Engineer: The target is a bacterial DUF1330 domain-containing protein: MPTLLIFHEVDDVEHWLKSPKREEVFGPLGITVRTFTDPAKSQRVGLIAEVPDLDAFQRVMASAEAAEAMKYDGVRPDTILMLVEP

The starting nanobody, numbered sequentially along its chain, is: EVQLVESGGGLVQPGRSLTLSCAASGFTFSSYSMGWYRQAPGKQRELVAAIYITYPYYADSVKGRFTISRDNAKNSIYLQMNSLRPEDTALYYCAAKSFERPGHYWGQGTQVTVSS

Modelled complex:
Amino acid sequence: MPTLLIFHEVDDVEHWLKSPKREEVFGPLGITVRTFTDPAKSQRVGLIAEVPDLDAFQRVMASAEAAEAMKYDGVRPDTILMLVEP
Amino acid sequence: EVQLVESGGGLVQPGRSLTLSCAASGFTFSSYSMGWYRQAPGKQRELVAAIYITYPYYADSVKGRFTISRDNAKNSIYLQMNSLRPEDTALYYCAAKSFERPGHYWGQGTQVTVSS
Repeated sequence: MPTLLIFHEVDDVEHWLKSPKREEVFGPLGITVRTFTDPAKSQRVGLIAEVPDLDAFQRVMASAEAAEAMKYDGVRPDTILMLVEP
Repeated sequence: EVQLVESGGGLVQPGRSLTLSCAASGFTFSSYSMGWYRQAPGKQRELVAAIYITYPYYADSVKGRFTISRDNAKNSIYLQMNSLRPEDTALYYCAAKSFERPGHYWGQGTQVTVSS
């Protein structure tokens, strides 16, 4: 099962931490997510995601639901880094 | 090699509209975040708008006035700038962001001047 390491910035870290959107979008796909914040209290956050089906992940990320989730979460798309475990 | 070519800048009066275009080549366009940044004289370059797949993001100063769009068939992004103000005067850069590495690829910029 692929593991993804994801970094990006958000408008408000505390809002992002409390957001239900990751579970709403990813839960139905069997994706589990662990969240990380910057100890320096910047706007940078990190995620480790276990993704059973990378094709389904790619499809949901193109969906209107995912776009609304990213808007709610205040994701800054110009900062996204996404790496996959080999 | 990655190339980003901006066009559509110019001199316009306050309250008017302008559309910027950016043509991209040298990478799989649909797999990148694309964006517009601007830099006024003596200021740091700042994000104006970005788009990840179908998700647009806007700086607070332009929300409701500017719209970013992307056309994957033409390998292009656009910035529709409505209700322009003098403080929008800047050199506007197209940018592309790979998900696999930090940093951006930059175009050479197109000048937008909003003046009476």

Analyst: All structures and mutation effects here are computed predictions, not measurements.

Engineer: Does the F99E variant still hold onto the target as well as before?

Analyst: No, it is predicted to hold on far less well. Phe99, in the binder's CDR3, makes a backbone-to-backbone hydrogen bond with target Met82, while the mutant has no reliable binding pose. Glutamate has the same backbone, so that bond alone doesn't explain the loss. A charge may be unwelcome beside the nonpolar methionine.

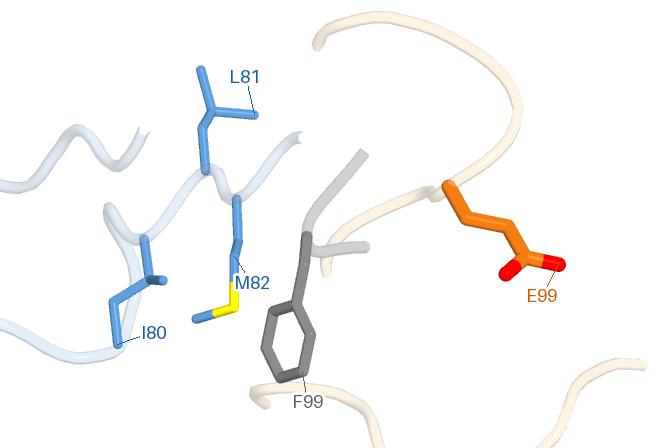
F99E on the earlier pose near target Ile80, Leu81 and Met82, with the old side chain gray, the new one orange and target residues blue. Dashes in these pictures mark polar contacts in a single prediction; the text counts only contacts that most of the models share.

Engineer: Would Y55F disrupt binding?

Analyst: Yes, predicted binding is severely disrupted. Tyr55 in CDR2 lies against target Ala67, Met70, Lys71, Val75 and Pro77, and hydrogen-bonds to the backbones of Met70 and Val75. Phenylalanine lacks only the hydroxyl, yet the design can't be placed with confidence, suggesting that those bonds matter.

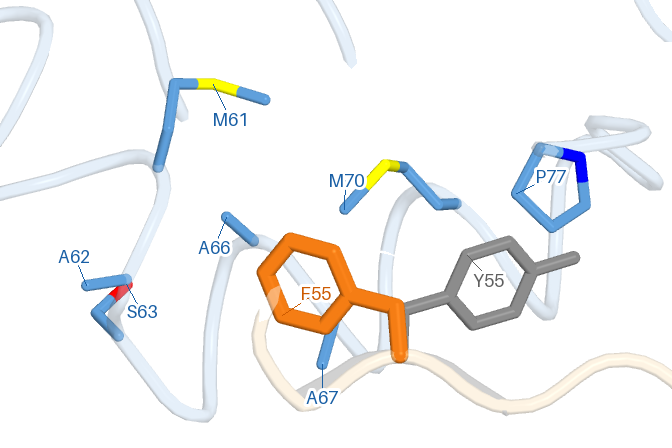
Y55F overlaid on the earlier pose, near target Ala67, Met70 and Pro77.

Engineer: Does Y55I hurt binding?

Analyst: Yes, it badly hurts modelled binding, and no dependable pose emerges. Isoleucine is hydrophobic, but it probably can't match the ring's reach across target Met70 and Pro77, and it has no hydroxyl.

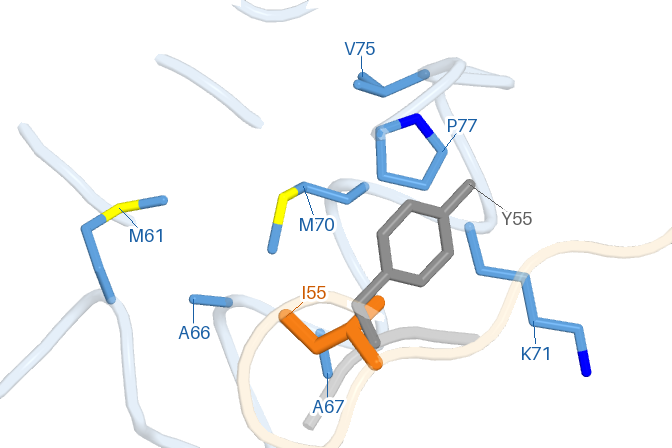
Y55I on the earlier pose, beside target Met70, Lys71, Val75 and Pro77.

Engineer: Does binding rise after Y55G?

Analyst: No, it is predicted to fall steeply, again with an uncertain pose. Glycine removes the whole side chain that supplied the packing and hydrogen bonds. The starting design remains the incumbent, our best so far.

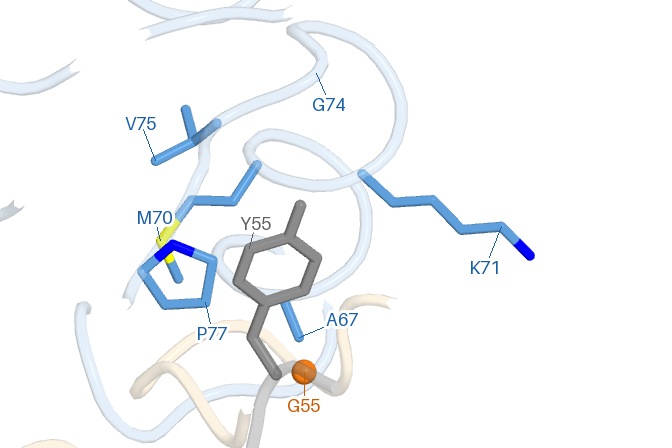
Y55G on the earlier pose, with target Ala67, Met70 and Val75.

Engineer: With S33I and I53V together, does the binder hold on as well as before?

Analyst: Yes, and even better, by prediction. In CDR1, Ile33 trades serine's hydrogen bond to the backbone of target Pro77 for packing against that proline. In CDR2, the smaller Val53 touches target Ala62 and Ala67 instead of Met61 and Ala62. Binder Tyr52 gains a hydrogen bond to target Met61's backbone but leaves Ile80, and binder Tyr55 leaves target Val75. Neither mutation can take sole credit, and both carry forward in the new incumbent.

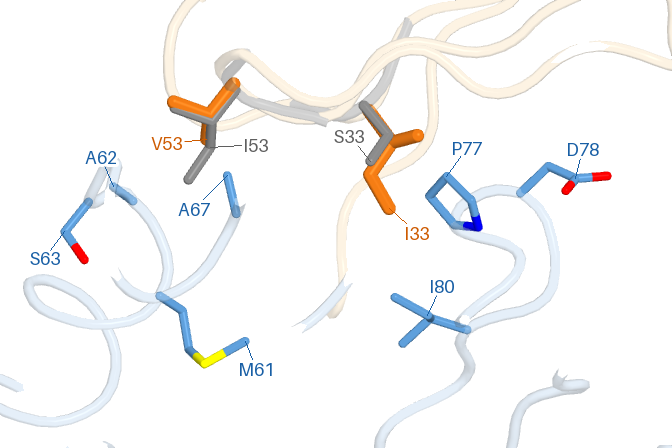
S33I and I53V, with the old binder laid onto the new pose, near target Met61, Ala62, Ala67 and Pro77.

Engineer: Would P102L disrupt binding?

Analyst: No, predicted binding looks undisturbed. Pro102 in CDR3 only grazes target Leu81, whereas leucine rests against it, and binder Tyr52 loses contact with target Pro77. The added hydrophobic contact brings no clear benefit, so proline stays.

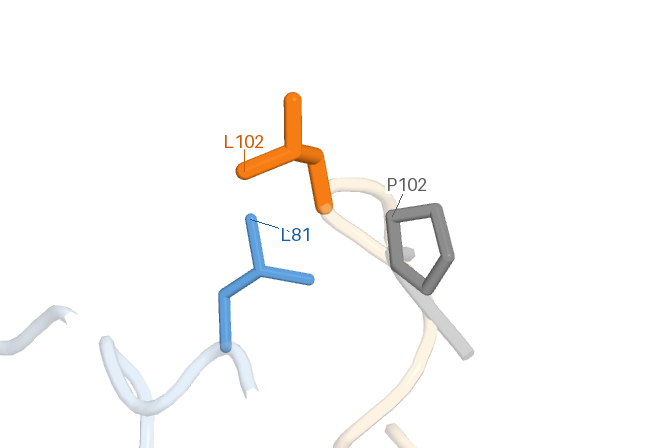
P102L beside target Leu81.

Engineer: Does I33A hurt binding?

Analyst: No, computed binding is essentially unchanged. Alanine still touches target Pro77, and binder Ala50, Tyr55 and Tyr57 gain packing against target Asp78, Val75 and Asp11, respectively. Isoleucine's bulk seems dispensable, but the incumbent stands.

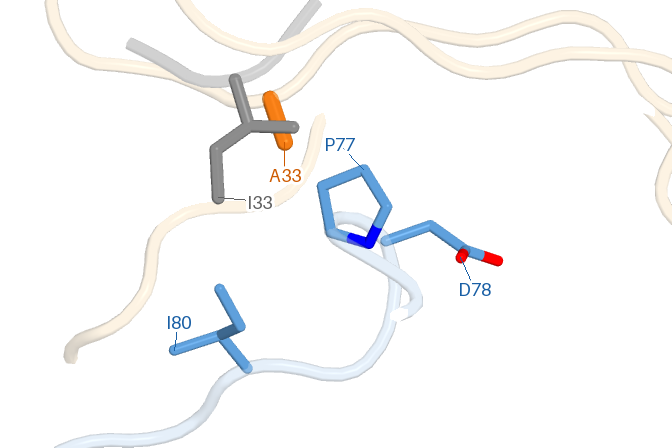
I33A near target Pro77, Asp78 and Ile80.

Engineer: Does binding rise when Y55F is made in this incumbent?

Analyst: No, it falls sharply in the prediction. The ring keeps its contacts with target Ala67, Met70, Lys71 and Pro77, but the hydrogen bond to Val75's backbone disappears. Binder Tyr52 also leaves target Pro77, though that happens harmlessly with P102L. The missing hydroxyl is the likely cause, since covering a polar backbone group without giving it a partner is costly.

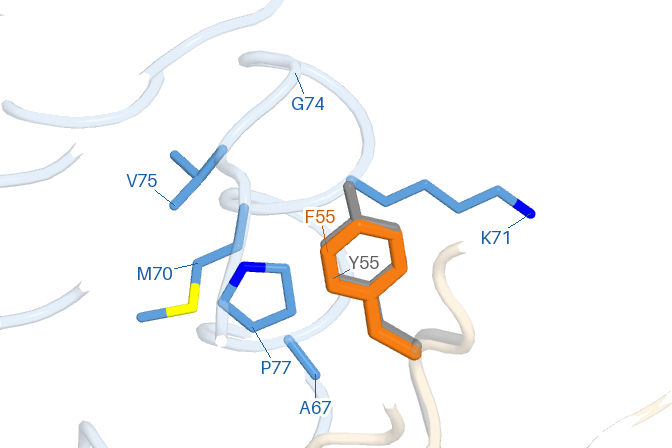
Y55F among target Ala67, Met70, Lys71, Val75 and Pro77.

Engineer: Does a design with I33N and P102W hold on as well as the incumbent?

Analyst: No, its expected hold is far weaker. Ile33's packing against target Pro77 and Pro102's light touch on target Leu81 give way to an uncertain pose. Asparagine may fit poorly against the proline, or tryptophan may be too large, but their effects can't be separated.

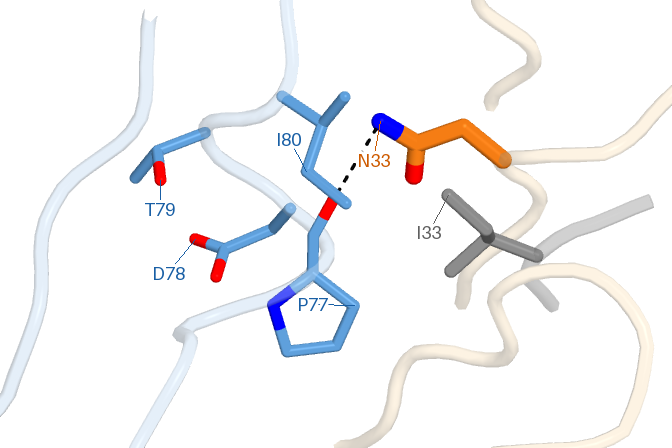
I33N near target Pro77, Asp78, Thr79 and Ile80.

Engineer: Would Y52T with Y57E disrupt binding?

Analyst: Yes, modelled binding is heavily disrupted, leaving no trustworthy pose. In the incumbent's CDR2, Tyr52 hydrogen-bonds to target Met61's backbone and contacts Met61, Ala67, Met70 and Pro77. Binder Tyr57 hydrogen-bonds to target Asp11 and Arg76 and leans on Arg76 and Pro77. Losing both rings probably strips away packing, and glutamate might repel Asp11, though neither mutation is isolated.

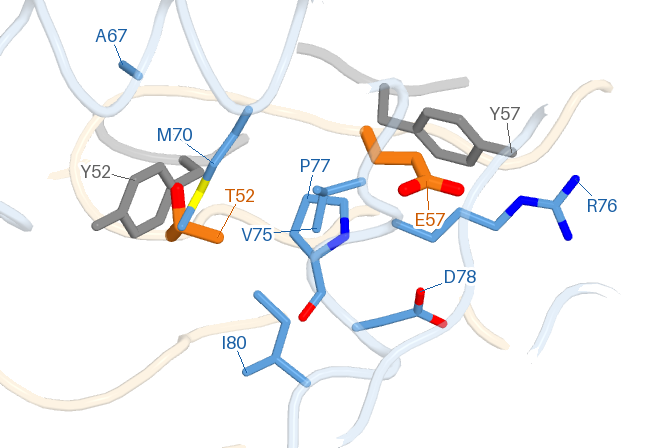
Y52T and Y57E with target Ala67, Met70, Arg76 and Pro77.

Engineer: Does V53N combined with Y55F hurt binding?

Analyst: Yes, it hurts predicted binding. Asn53 keeps valine's contact with target Ala62, loses Ala67 and adds a hydrogen bond to Met61's backbone. Binder Phe55 touches target Val75 but can't hydrogen-bond to it, and binder Tyr52 leaves target Pro77. The drop is smaller than with Y55F alone, so asparagine may partly compensate.

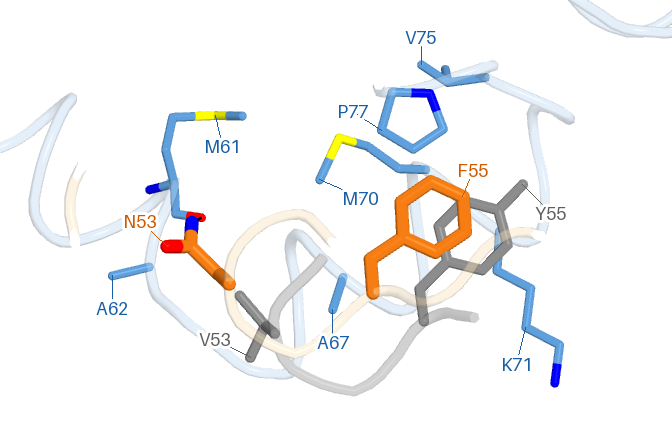
V53N and Y55F near target Met61, Ala62, Met70 and Val75.

Engineer: Does binding rise after Y52F?

Analyst: No, it is predicted to stay flat. Phe52 still packs against target Met61 and Met70, but loses the bond to Met61's backbone and the contacts with Ala67 and Pro77. Binder Val53 also leaves target Ala67, and binder Lys97 loses its bond to target Ile80's backbone. This hydroxyl appears expendable, unlike Tyr55's. The incumbent is kept.

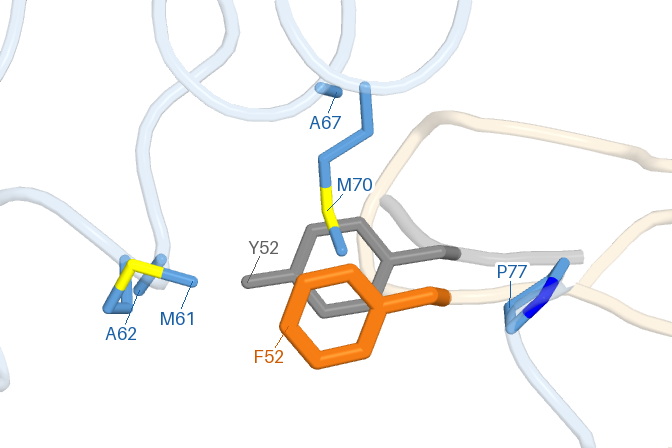
Y52F beside target Met61, Ala67, Met70 and Pro77.

Engineer: Does the binder hold on as well with Y55F and E100S?

Analyst: No, it is modelled to hold on less well. Phe55 again keeps its packing without the bond to target Val75. In CDR3, Glu100 only brushes target Gln58, and serine merely skims Leu81, Met82 and Leu83. Binder Tyr52 loses its bond to target Met61 and its contact with Pro77, while binder Val53 leaves target Ala67. These contacts don't explain why the drop is milder than with Y55F alone.

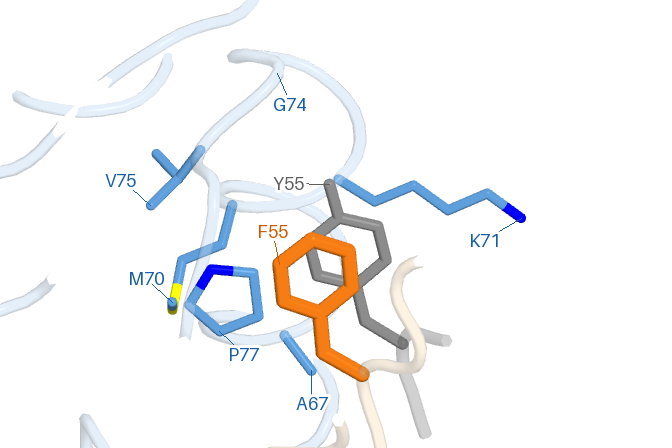
Y55F with target Met70, Lys71, Gly74 and Val75.

Engineer: Would V53G disrupt binding?

Analyst: No, computed binding looks undisturbed. Glycine gives up valine's packing against target Ala62 and Ala67. Binder Tyr37 and Tyr52 lose hydrogen bonds to target Asp78 and Met61, respectively, and that Tyr52 ring shifts from target Pro77 to Ile80. Meanwhile, binder Tyr55 gains a bond to target Met70's backbone and contact with Val75, which may offset the losses. Valine stays.

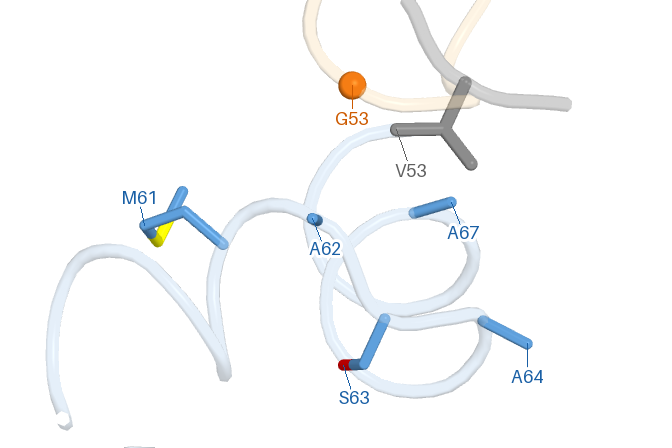
V53G near target Met61, Ala62 and Ala67.

Engineer: Does E100W hurt binding?

Analyst: No, it helps predicted binding. Where glutamate hardly reaches target Gln58, tryptophan lies against Met82, although binder Tyr52 loses target Pro77. A broad aromatic ring suits methionine's nonpolar, sulfur-containing side chain, which plausibly explains the gain. This design becomes the incumbent.

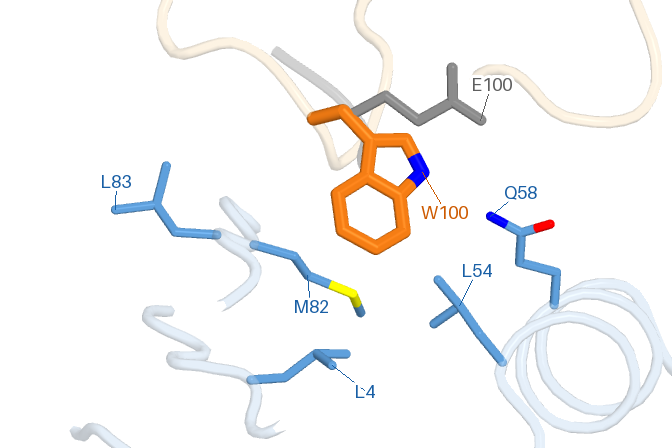
E100W among target Leu4, Gln58, Met82 and Leu83.

Engineer: Does binding rise after I33T?

Analyst: Yes, it is predicted to rise, and the mutation is kept. Threonine retains isoleucine's contact with target Pro77, hydrogen-bonds to its backbone and also touches Asp78. Binder Tyr55 regains packing on target Val75, while binder Lys97 leaves target Asp78. With a hydroxyl and a methyl, threonine seems to combine serine's bond with the packing that isoleucine and alanine offer.

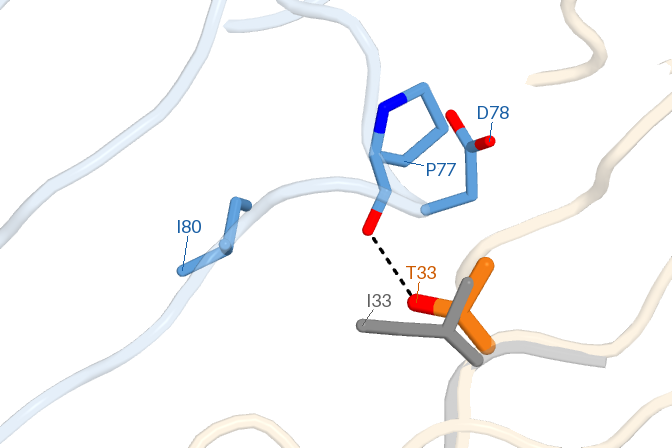
I33T beside target Pro77, Asp78 and Ile80.

Engineer: Which design is best overall?

Analyst: The one carrying S33T, I53V and E100W relative to the start. It has a confidently modelled interface and is predicted to bind far better than the starting design: EVQLVESGGGLVQPGRSLTLSCAASGFTFSSYTMGWYRQAPGKQRELVAAIYVTYPYYADSVKGRFTISRDNAKNSIYLQMNSLRPEDTALYYCAAKSFWRPGHYWGQGTQVTVSS

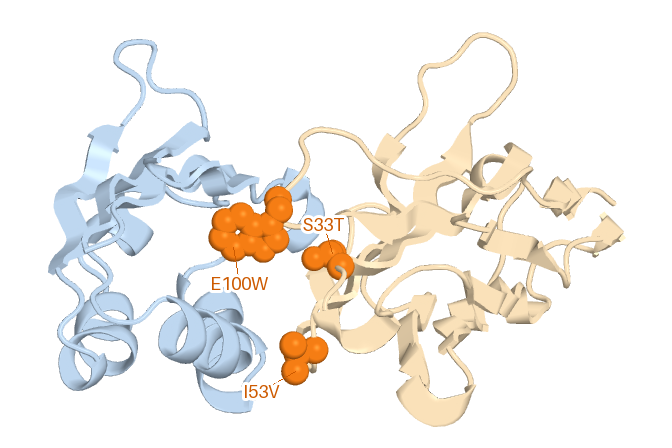
The whole final complex, with the target pale blue, the binder pale orange and the S33T, I53V and E100W side chains as orange spheres.

Engineer: What does this target want from a binder?

Analyst: The predictions favor hydrogen bonds to its backbone, surrounded by nonpolar packing. The clearest preference is tyrosine at binder position 55, with its ring against the target helix around Met70 and its hydroxyl reaching Val75. They also favor threonine at binder position 33, against target Pro77, and aromatics in CDR3, where Phe99 packs against target Ile80 and Met82 and binder Trp100 joins it on that methionine.

Binder position 52 accepts tyrosine or phenylalanine. Binder Tyr57 contacts target Asp11, Arg76 and Pro77, though its contribution is never isolated. Binder positions 53 and 102 look more forgiving, tolerating glycine and leucine, respectively.

The predictions argue against replacing Tyr55, even with phenylalanine, against glutamate at position 99, and against pairing Y52T with Y57E or I33N with P102W.